An aspartate in a loop, next to a leucine and close to a strand bearing an arginine, marks the binding site on this GFA family protein from Altericroceibacterium indicum. A 72-residue minibinder meets the site through its second and third helices. All structures here are computed, and every effect on binding is a prediction drawn from them rather than a measurement.

Target sequence: MMQSGGCQCGSVRYQVEGVIERNSLCHCHDCQASSGAPMVAWTAVHEGQFQLLEGEPTLYEGRDGARRAFCPKCGTGLFYRNAVALPGIVDIQTVTFDLANQLQPTAQVQCAERLEWVKTLDTLPTFDRYPG

Starting binder sequence: QLSVVERMRRFRERLEREKRSAIDNYEEFARLALEYYREKKAGKIKAPKAIKEFRENSRFFIRKAREESRRQ

Predicted structure:
Amino acid sequence: MMQSGGCQCGSVRYQVEGVIERNSLCHCHDCQASSGAPMVAWTAVHEGQFQLLEGEPTLYEGRDGARRAFCPKCGTGLFYRNAVALPGIVDIQTVTFDLANQLQPTAQVQCAERLEWVKTLDTLPTFDRYPG
Amino acid sequence: QLSVVERMRRFRERLEREKRSAIDNYEEFARLALEYYREKKAGKIKAPKAIKEFRENSRFFIRKAREESRRQ
């Protein structure tokens, strides 16, 4: 089984072979800050399953061994690695997979740092397109 | 022997002509893409026209697959 993905502009492409280890939503502050979004979905695979096909992501080295890779042309966040916290794992932002809708998260983590209004998103008005 | 760029073009044309699901055929797409990028990295694909053609056919397929996935 092969699944591929990449950044918005297409400069960075990757592929993953085999079974996914886990898929979760992370609500921590660092994920919020790095993405500029309320949470990030991560699909975890082992390094041996992962291939970078095209492009050279830029690496941001954060606190506590965090290494975050993103596309230098379009800014799309892509990969997270931490050799101590997640040995041998590549976390891939789930929404960057070509078939992201088929990669449903199965857990939420770091909910201690979750924005309170994320808990009640389903109470907001919805529109299939922009209203008007 | 057909190039990977030509095989991707024929794959797209067959998918369109026979109205095949992009999701059901995603594994073939992924293998063609892997082969293409390996050949490109090895310097076997350099012509700008070939690179542009592959990217256009690949983007078309990905867009179609995403649209199908949303409806499922």
């Amino acid at each position: 089984m092969m699944q591929s993905g990449g950044c918005q502009c297409g400069s960075v492409r990757y592929q993953v072979e085999g079974v996914i280890e886990r898929n979760s939503l992370c609500h921590c502050h660092d994920c919020q800050a790095s993405s500029g979004a309320p949470m990030v979905a991560w699909t975890a695979v082992h390094e041996g399953q992962f291939q970078l096909l095209e492009g050279e992501p830029t690496l941001y080295e954060g606190r506590d061994g965090a290494r975050r890779a993103f596309c230098p042309k379009c800014g799309t966040g892509l990969f997270y690695r931490n050799a101590v916290a997640l040995p041998g794992i590549v976390d891939i932002q789930t929404v960057t997979f070509d078939l992201a809708n088929q990669l449903q998260p199965t857990a939420q983590v770091q909910c201690a740092e979750r924005l309170e209004w994320v808990k009640t998103l389903d109470t907001l008005p919805t529109f299939d397109r922009y209203p008007g | 022997q057909l190039s990977v760029v030509e095989r991707m073009r024929r794959f797209r044309e067959r998918l369109e002509r026979e109205k095949r699901s992009a999701i059901d055929n995603y594994e073939e797409f992924a293998r063609l893409a892997l082969e293409y990028y390996r050949e490109k990295k090895a310097g076997k694909i350099k012509a700008p026209k070939a690179i542009k053609e592959f990217r256009e056919n690949s983007r078309f397929f990905i867009r179609k697959a995403r649209e199908e996935s949303r409806r499922q």

At the start, binder Y26 and R66 converge on that aspartate, target D98. Along helix 2, binder A30 and L34 rest against target M2, Y37 lies over target R13, L53 and E54, and K40 pairs with E54. On helix 3, the backbone of binder S69 hydrogen-bonds to target N101. Each round makes substitutions in the best design so far and is compared with it.

In round 1, R31→K + Y37→R + R70→K sharply reduces predicted target engagement. The variant cannot be placed reliably on the target, so its new contacts are unknown. Binder R31 and R70 only graze the target beforehand, whereas Y37 covers target R13, L53 and E54. Replacing that ring with a positive charge near R13 is a plausible cause, although it is not tested alone.

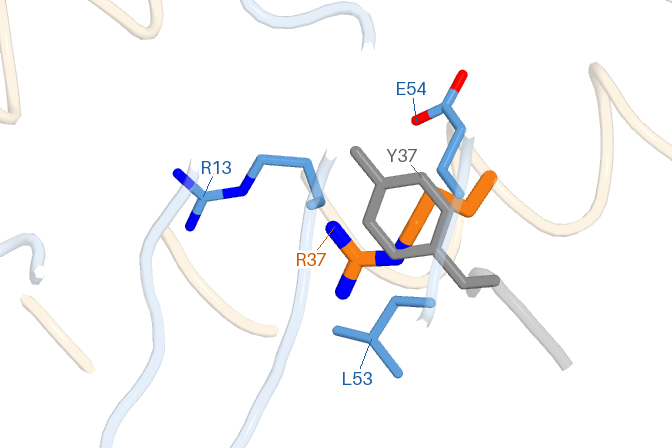
Binder Y37→R beside target R13, L53 and E54, with the old side chain gray, the new one orange and target residues blue. Here and below, any dashes link polar atoms that lie close in one sampled model; the description keeps to bonds found in a majority of the models.

The round 2 variant, A30→M + Y37→F + R66→E, behaves as a weaker binder in the model. On helix 2, M30 and F37 retain their predecessors' contacts, and M30 adds target Q3. On helix 3, E66 gives up the salt bridge and backbone hydrogen bond to target D98, while binder Y26 loses its bond to the target S4 backbone. An acid facing D98 probably contributes to the decline.

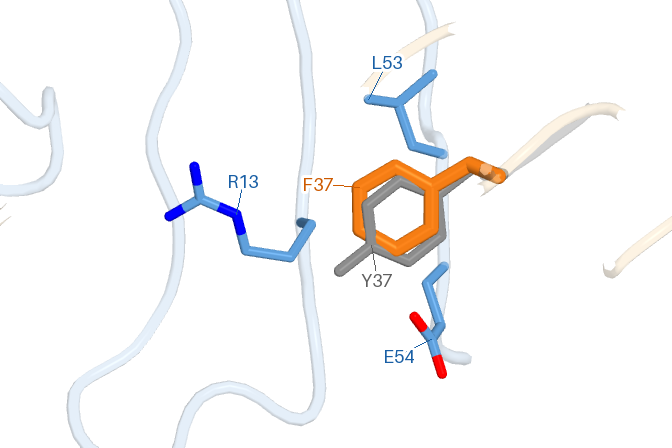
Binder Y37→F with target R13, L53 and E54.

Round 3, R66→M + S69→I + R70→L, brings a large loss in predicted affinity. These helix 3 substitutions trade polar bonds to target D98 and N101 for packing, with M66 on target L99 and I69 on L99, N101 and Q102. Binder Y26 and L34 also lose packing. The patch may need a polar partner, but the three effects cannot be separated.

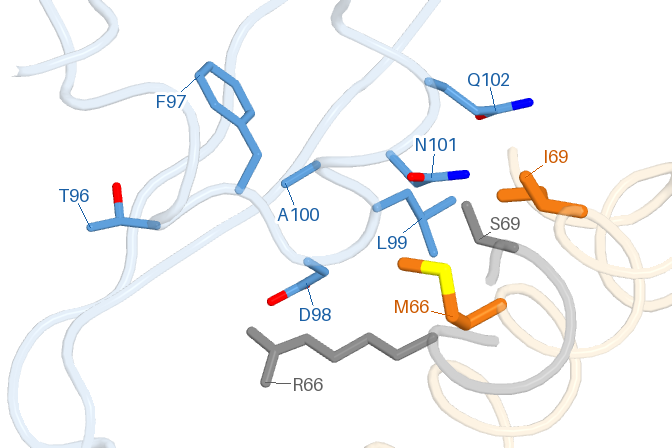
Binder R66→M + S69→I alongside target D98, L99, N101 and Q102.

Incorporating S69→D in round 4 is expected to raise affinity, and the substitution is carried forward. Binder D69 keeps the backbone bond to target N101, packs against L99 and N101, and adds hydrogen bonds to the backbone of A100 and N101. These last two residues begin a short helix, where free backbone NH groups typically welcome a carboxylate, which likely explains the gain. Elsewhere, binder R55 forms a salt bridge with target E54, I62 shifts from target D98 to R13, and R66 moves near R13.

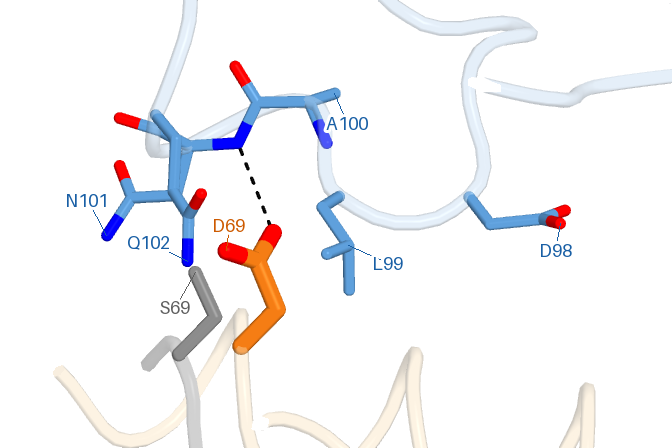
Binder S69→D with target L99, A100 and N101.

In round 5, L34→H + R55→E + R66→N lowers modelled engagement. Binder H34 leaves target M2 to pack on Q15 and hydrogen-bond to Q51. The salt bridges from binder position 55 to target E54 and from 66 to D98 both disappear, though N66 bonds to the D98 backbone. The new polar contacts apparently fail to make up for the combined losses.

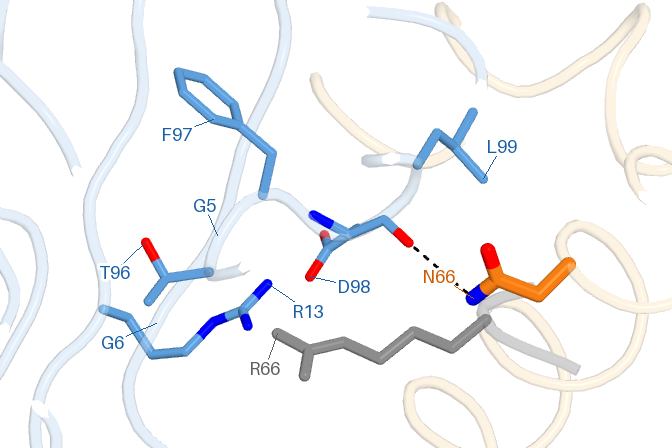
Binder R66→N near target R13, T96 and D98.

With E27→K + L34→I + A65→T, round 6 yields a much weaker predicted binder. Binder position 27 makes no lasting contact in either form, and T65 settles against target L99. I34 loses the leucine's packing on target M2 and merely brushes Q15, while the backbone bond from binder A30 to Q15 breaks. Branching close to the backbone at 34 and 65 may disturb how the helices sit, though neither is isolated.

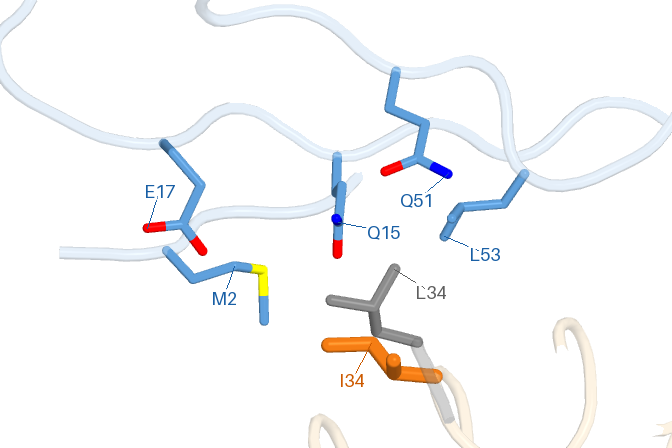
Binder L34→I near target M2, Q15 and L53.

Round 7, K64→M, gives essentially no change in computed affinity and is not retained. Neither side chain at this helix 3 position holds on to the target. Binder I62 regains target D98 and L34 slips off M2, with no evident net effect.

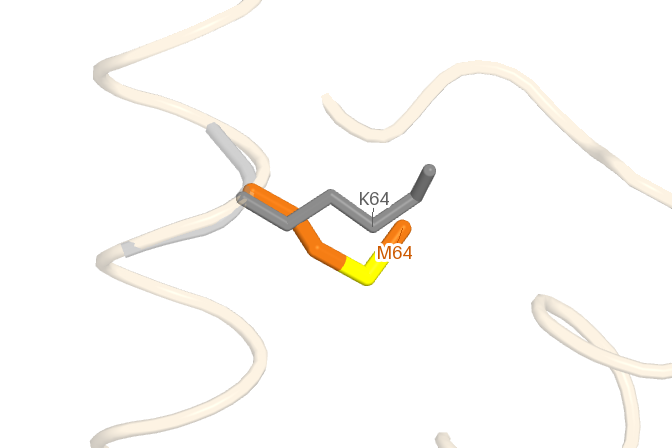
Binder K64→M, with no target residue near enough to appear.

Incorporating Y37→M + R55→N + R66→K in round 8 is predicted to leave affinity about the same, so the best design so far stands. Binder M37 stays on target L53 and exchanges E54 for Q51. N55 loses the salt bridge to E54, and K66 keeps only packing on target D98. Neither the ring at 37 nor these salt bridges appear essential, unless the substitutions offset one another.

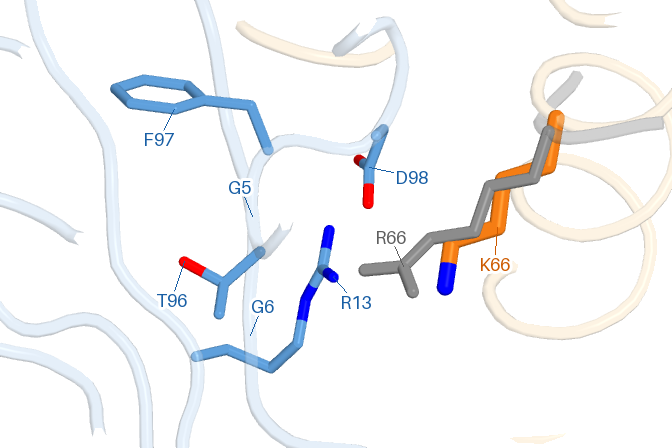
Binder R66→K near target R13, T96 and D98.

In round 9, R66→M alone leaves predicted engagement comparable to that of the best design so far, and it is not adopted. Methionine preserves packing on target D98 but forfeits the salt bridge and the bond to the T96 backbone. It also removes a positive charge from beside target R13, which may compensate, as may restored contacts from binder Y26 and I62. This suggests that the round 3 loss involves S69→I or R70→L, although the background differs.

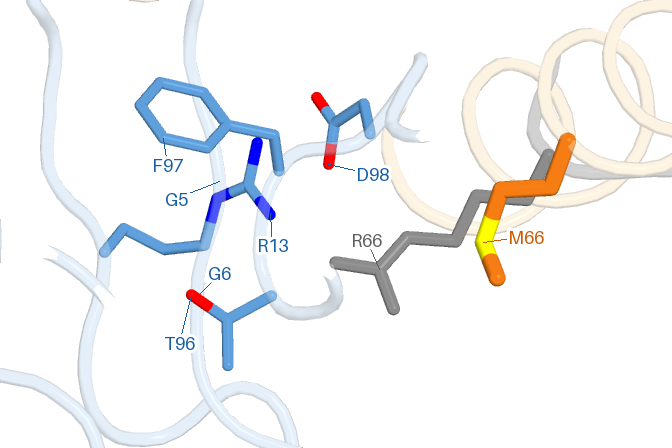
Binder R66→M near target R13, T96 and D98.

The round 10 variant, A30→V + L34→R + F60→W, is modelled as a poorer binder. Binder V30 still touches target M2 but loses the backbone bond to Q15, and R34 only skims both residues. The bridge from binder R55 to target E54 also goes, while position 60 stays off the interface. A looser fit of helix 2 around M2 and Q15 is a reasonable explanation.

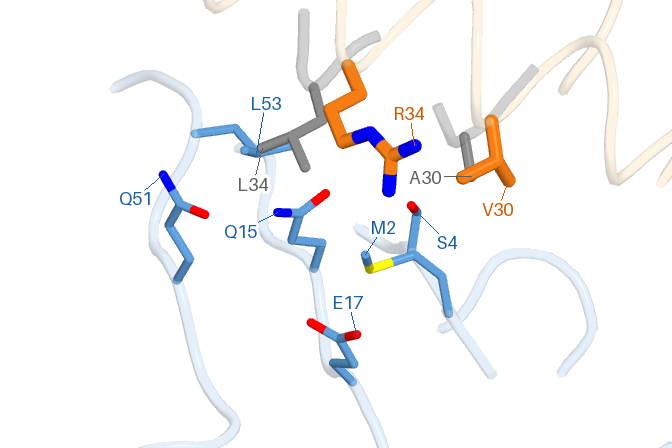
Binder A30→V + L34→R facing target M2, Q15 and L53.

Round 11, R20→L + A33→E + R55→K, produces a gain in predicted affinity, and all three substitutions are carried forward. Where alanine makes no stable contact, binder E33 reaches from helix 2 to form a salt bridge with target R13, hydrogen-bond to S4 and pack on L53. Binder L20, in a loop, stays clear of the target, and K55 loses the arginine's bridge to target E54. The contacts point to E33, but this round cannot assign the credit.

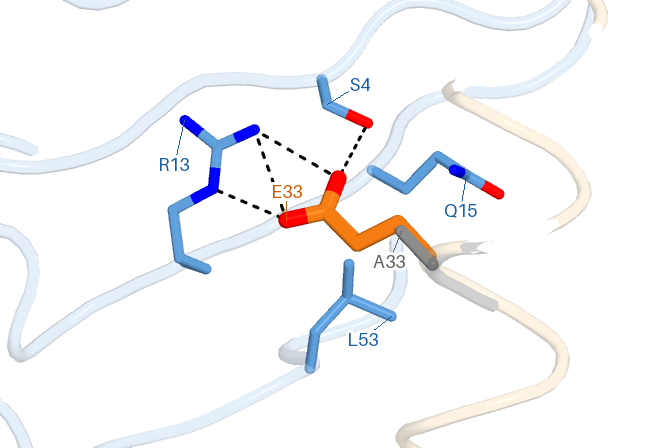
Binder A33→E with target S4, R13 and L53.

Incorporating E33→Q in round 12 is expected to reduce affinity. Glutamine is similar in size but uncharged. It retains a hydrogen bond to target R13 while losing the salt bridge and the contacts with S4 and L53. This single substitution supports the inference that the negative charge at binder position 33 matters.

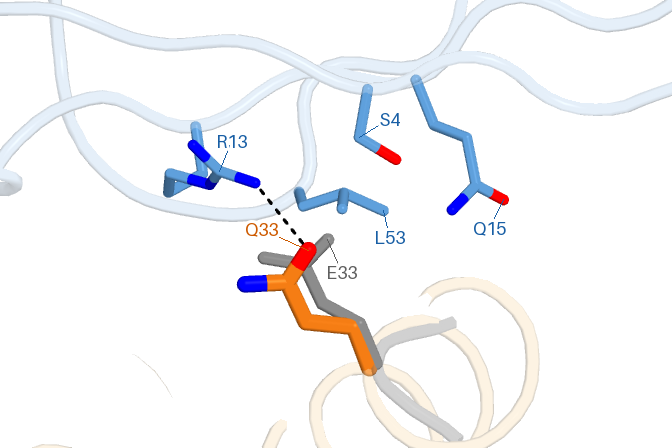
Binder E33→Q with target S4, R13 and L53.

In round 13, N57→D has no appreciable effect on modelled engagement and is left out. Neither residue at this helix 3 position engages the target, so the added charge has no partner there.

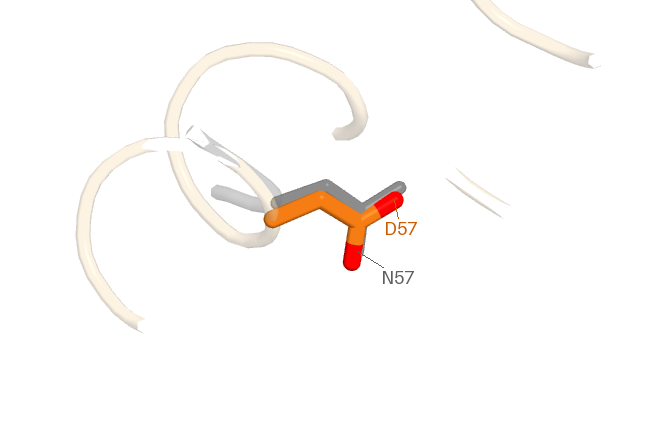
Binder N57→D, with no target residue within drawing range.

The round 14 variant, D69→E, behaves as a weaker binder in the prediction. The longer acid still bonds to the backbone of target A100 and N101 and extends to Q102, so its own contacts do not explain the result. Elsewhere, binder I62 leaves target R13 and binder E33 approaches the like-charged target D98. The extra length may shift the binder into a less favorable position.

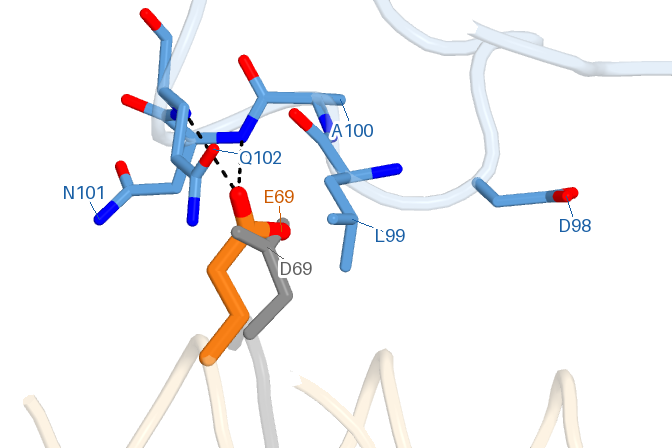
Binder D69→E with target L99, A100, N101 and Q102.

Round 15, K46→R + N57→D + F60→W, shows no clear change in computed affinity and is not kept. Binder position 46 lies in a loop and the others in helix 3, and none forms a persistent target contact before or after.

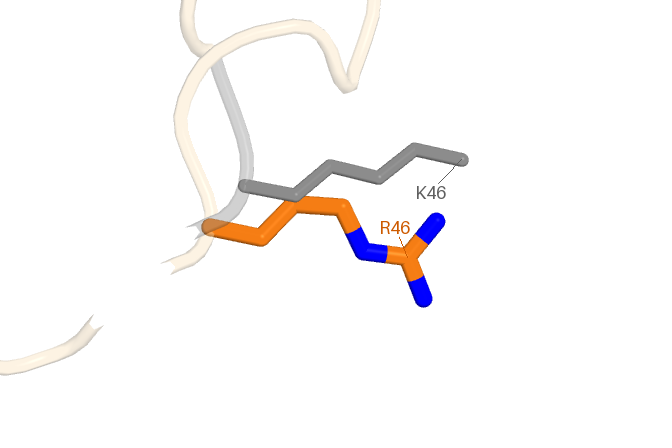
Binder K46→R, with no target residue close enough to be shown.

Incorporating Y26→Q + Y37→F + R66→S in round 16 is predicted to lower affinity. Binder Q26 keeps target L99 and bonds to the M2 backbone, but loses the tyrosine's contacts with S4 and D98. S66 scarcely reaches D98, while F37 maintains packing on target L53 and E54 and adds R13. Withdrawing both main partners of D98 together is the likely cost.

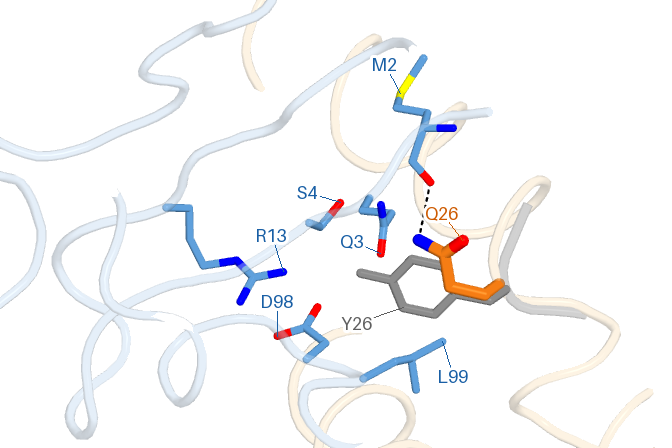
Binder Y26→Q near target M2, S4, D98 and L99.

The best design overall comes from round 11 and carries R20→L + A33→E + R55→K + S69→D. Its modelled interface is confident, and its predicted binding is far better than that of the starting design.

Final binder sequence: QLSVVERMRRFRERLEREKLSAIDNYEEFARLELEYYREKKAGKIKAPKAIKEFKENSRFFIRKAREEDRRQ

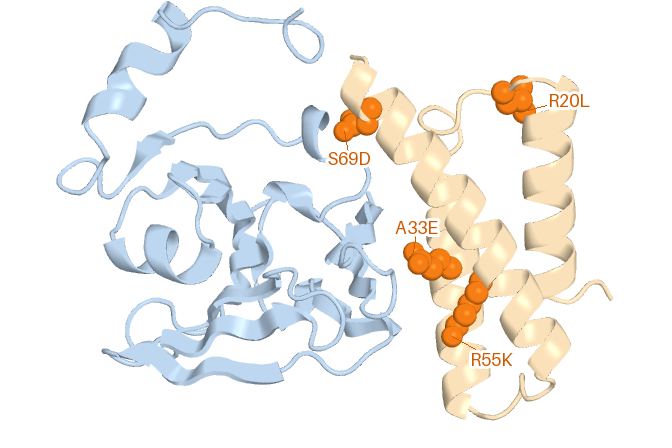
The final complex, with the target pale blue, the binder pale orange and side chains that differ from the start as orange spheres.

For this target, the predictions most clearly favor two precisely placed acids on the binder: glutamate at 33 to pair with target R13, and aspartate at 69 to meet the backbone of target A100 and N101. They disfavor neutral glutamine at 33 and the longer glutamate at 69.

The remaining preferences rest largely on combined substitutions and are less certain. Around target D98, the predictions favor tyrosine at binder position 26 and a long side chain at 66, where arginine, methionine and lysine appear acceptable, while glutamate, asparagine and serine occur only in weaker designs. Near target M2 and Q15, they favor keeping alanine at 30 and leucine at 34. Position 37 seems to suit tyrosine or methionine over target L53, with arginine best avoided, and binder K40 supplies a positive partner for target E54. The substitutions tried away from the interface, at binder positions 46, 57, 60 and 64, offer no predicted benefit.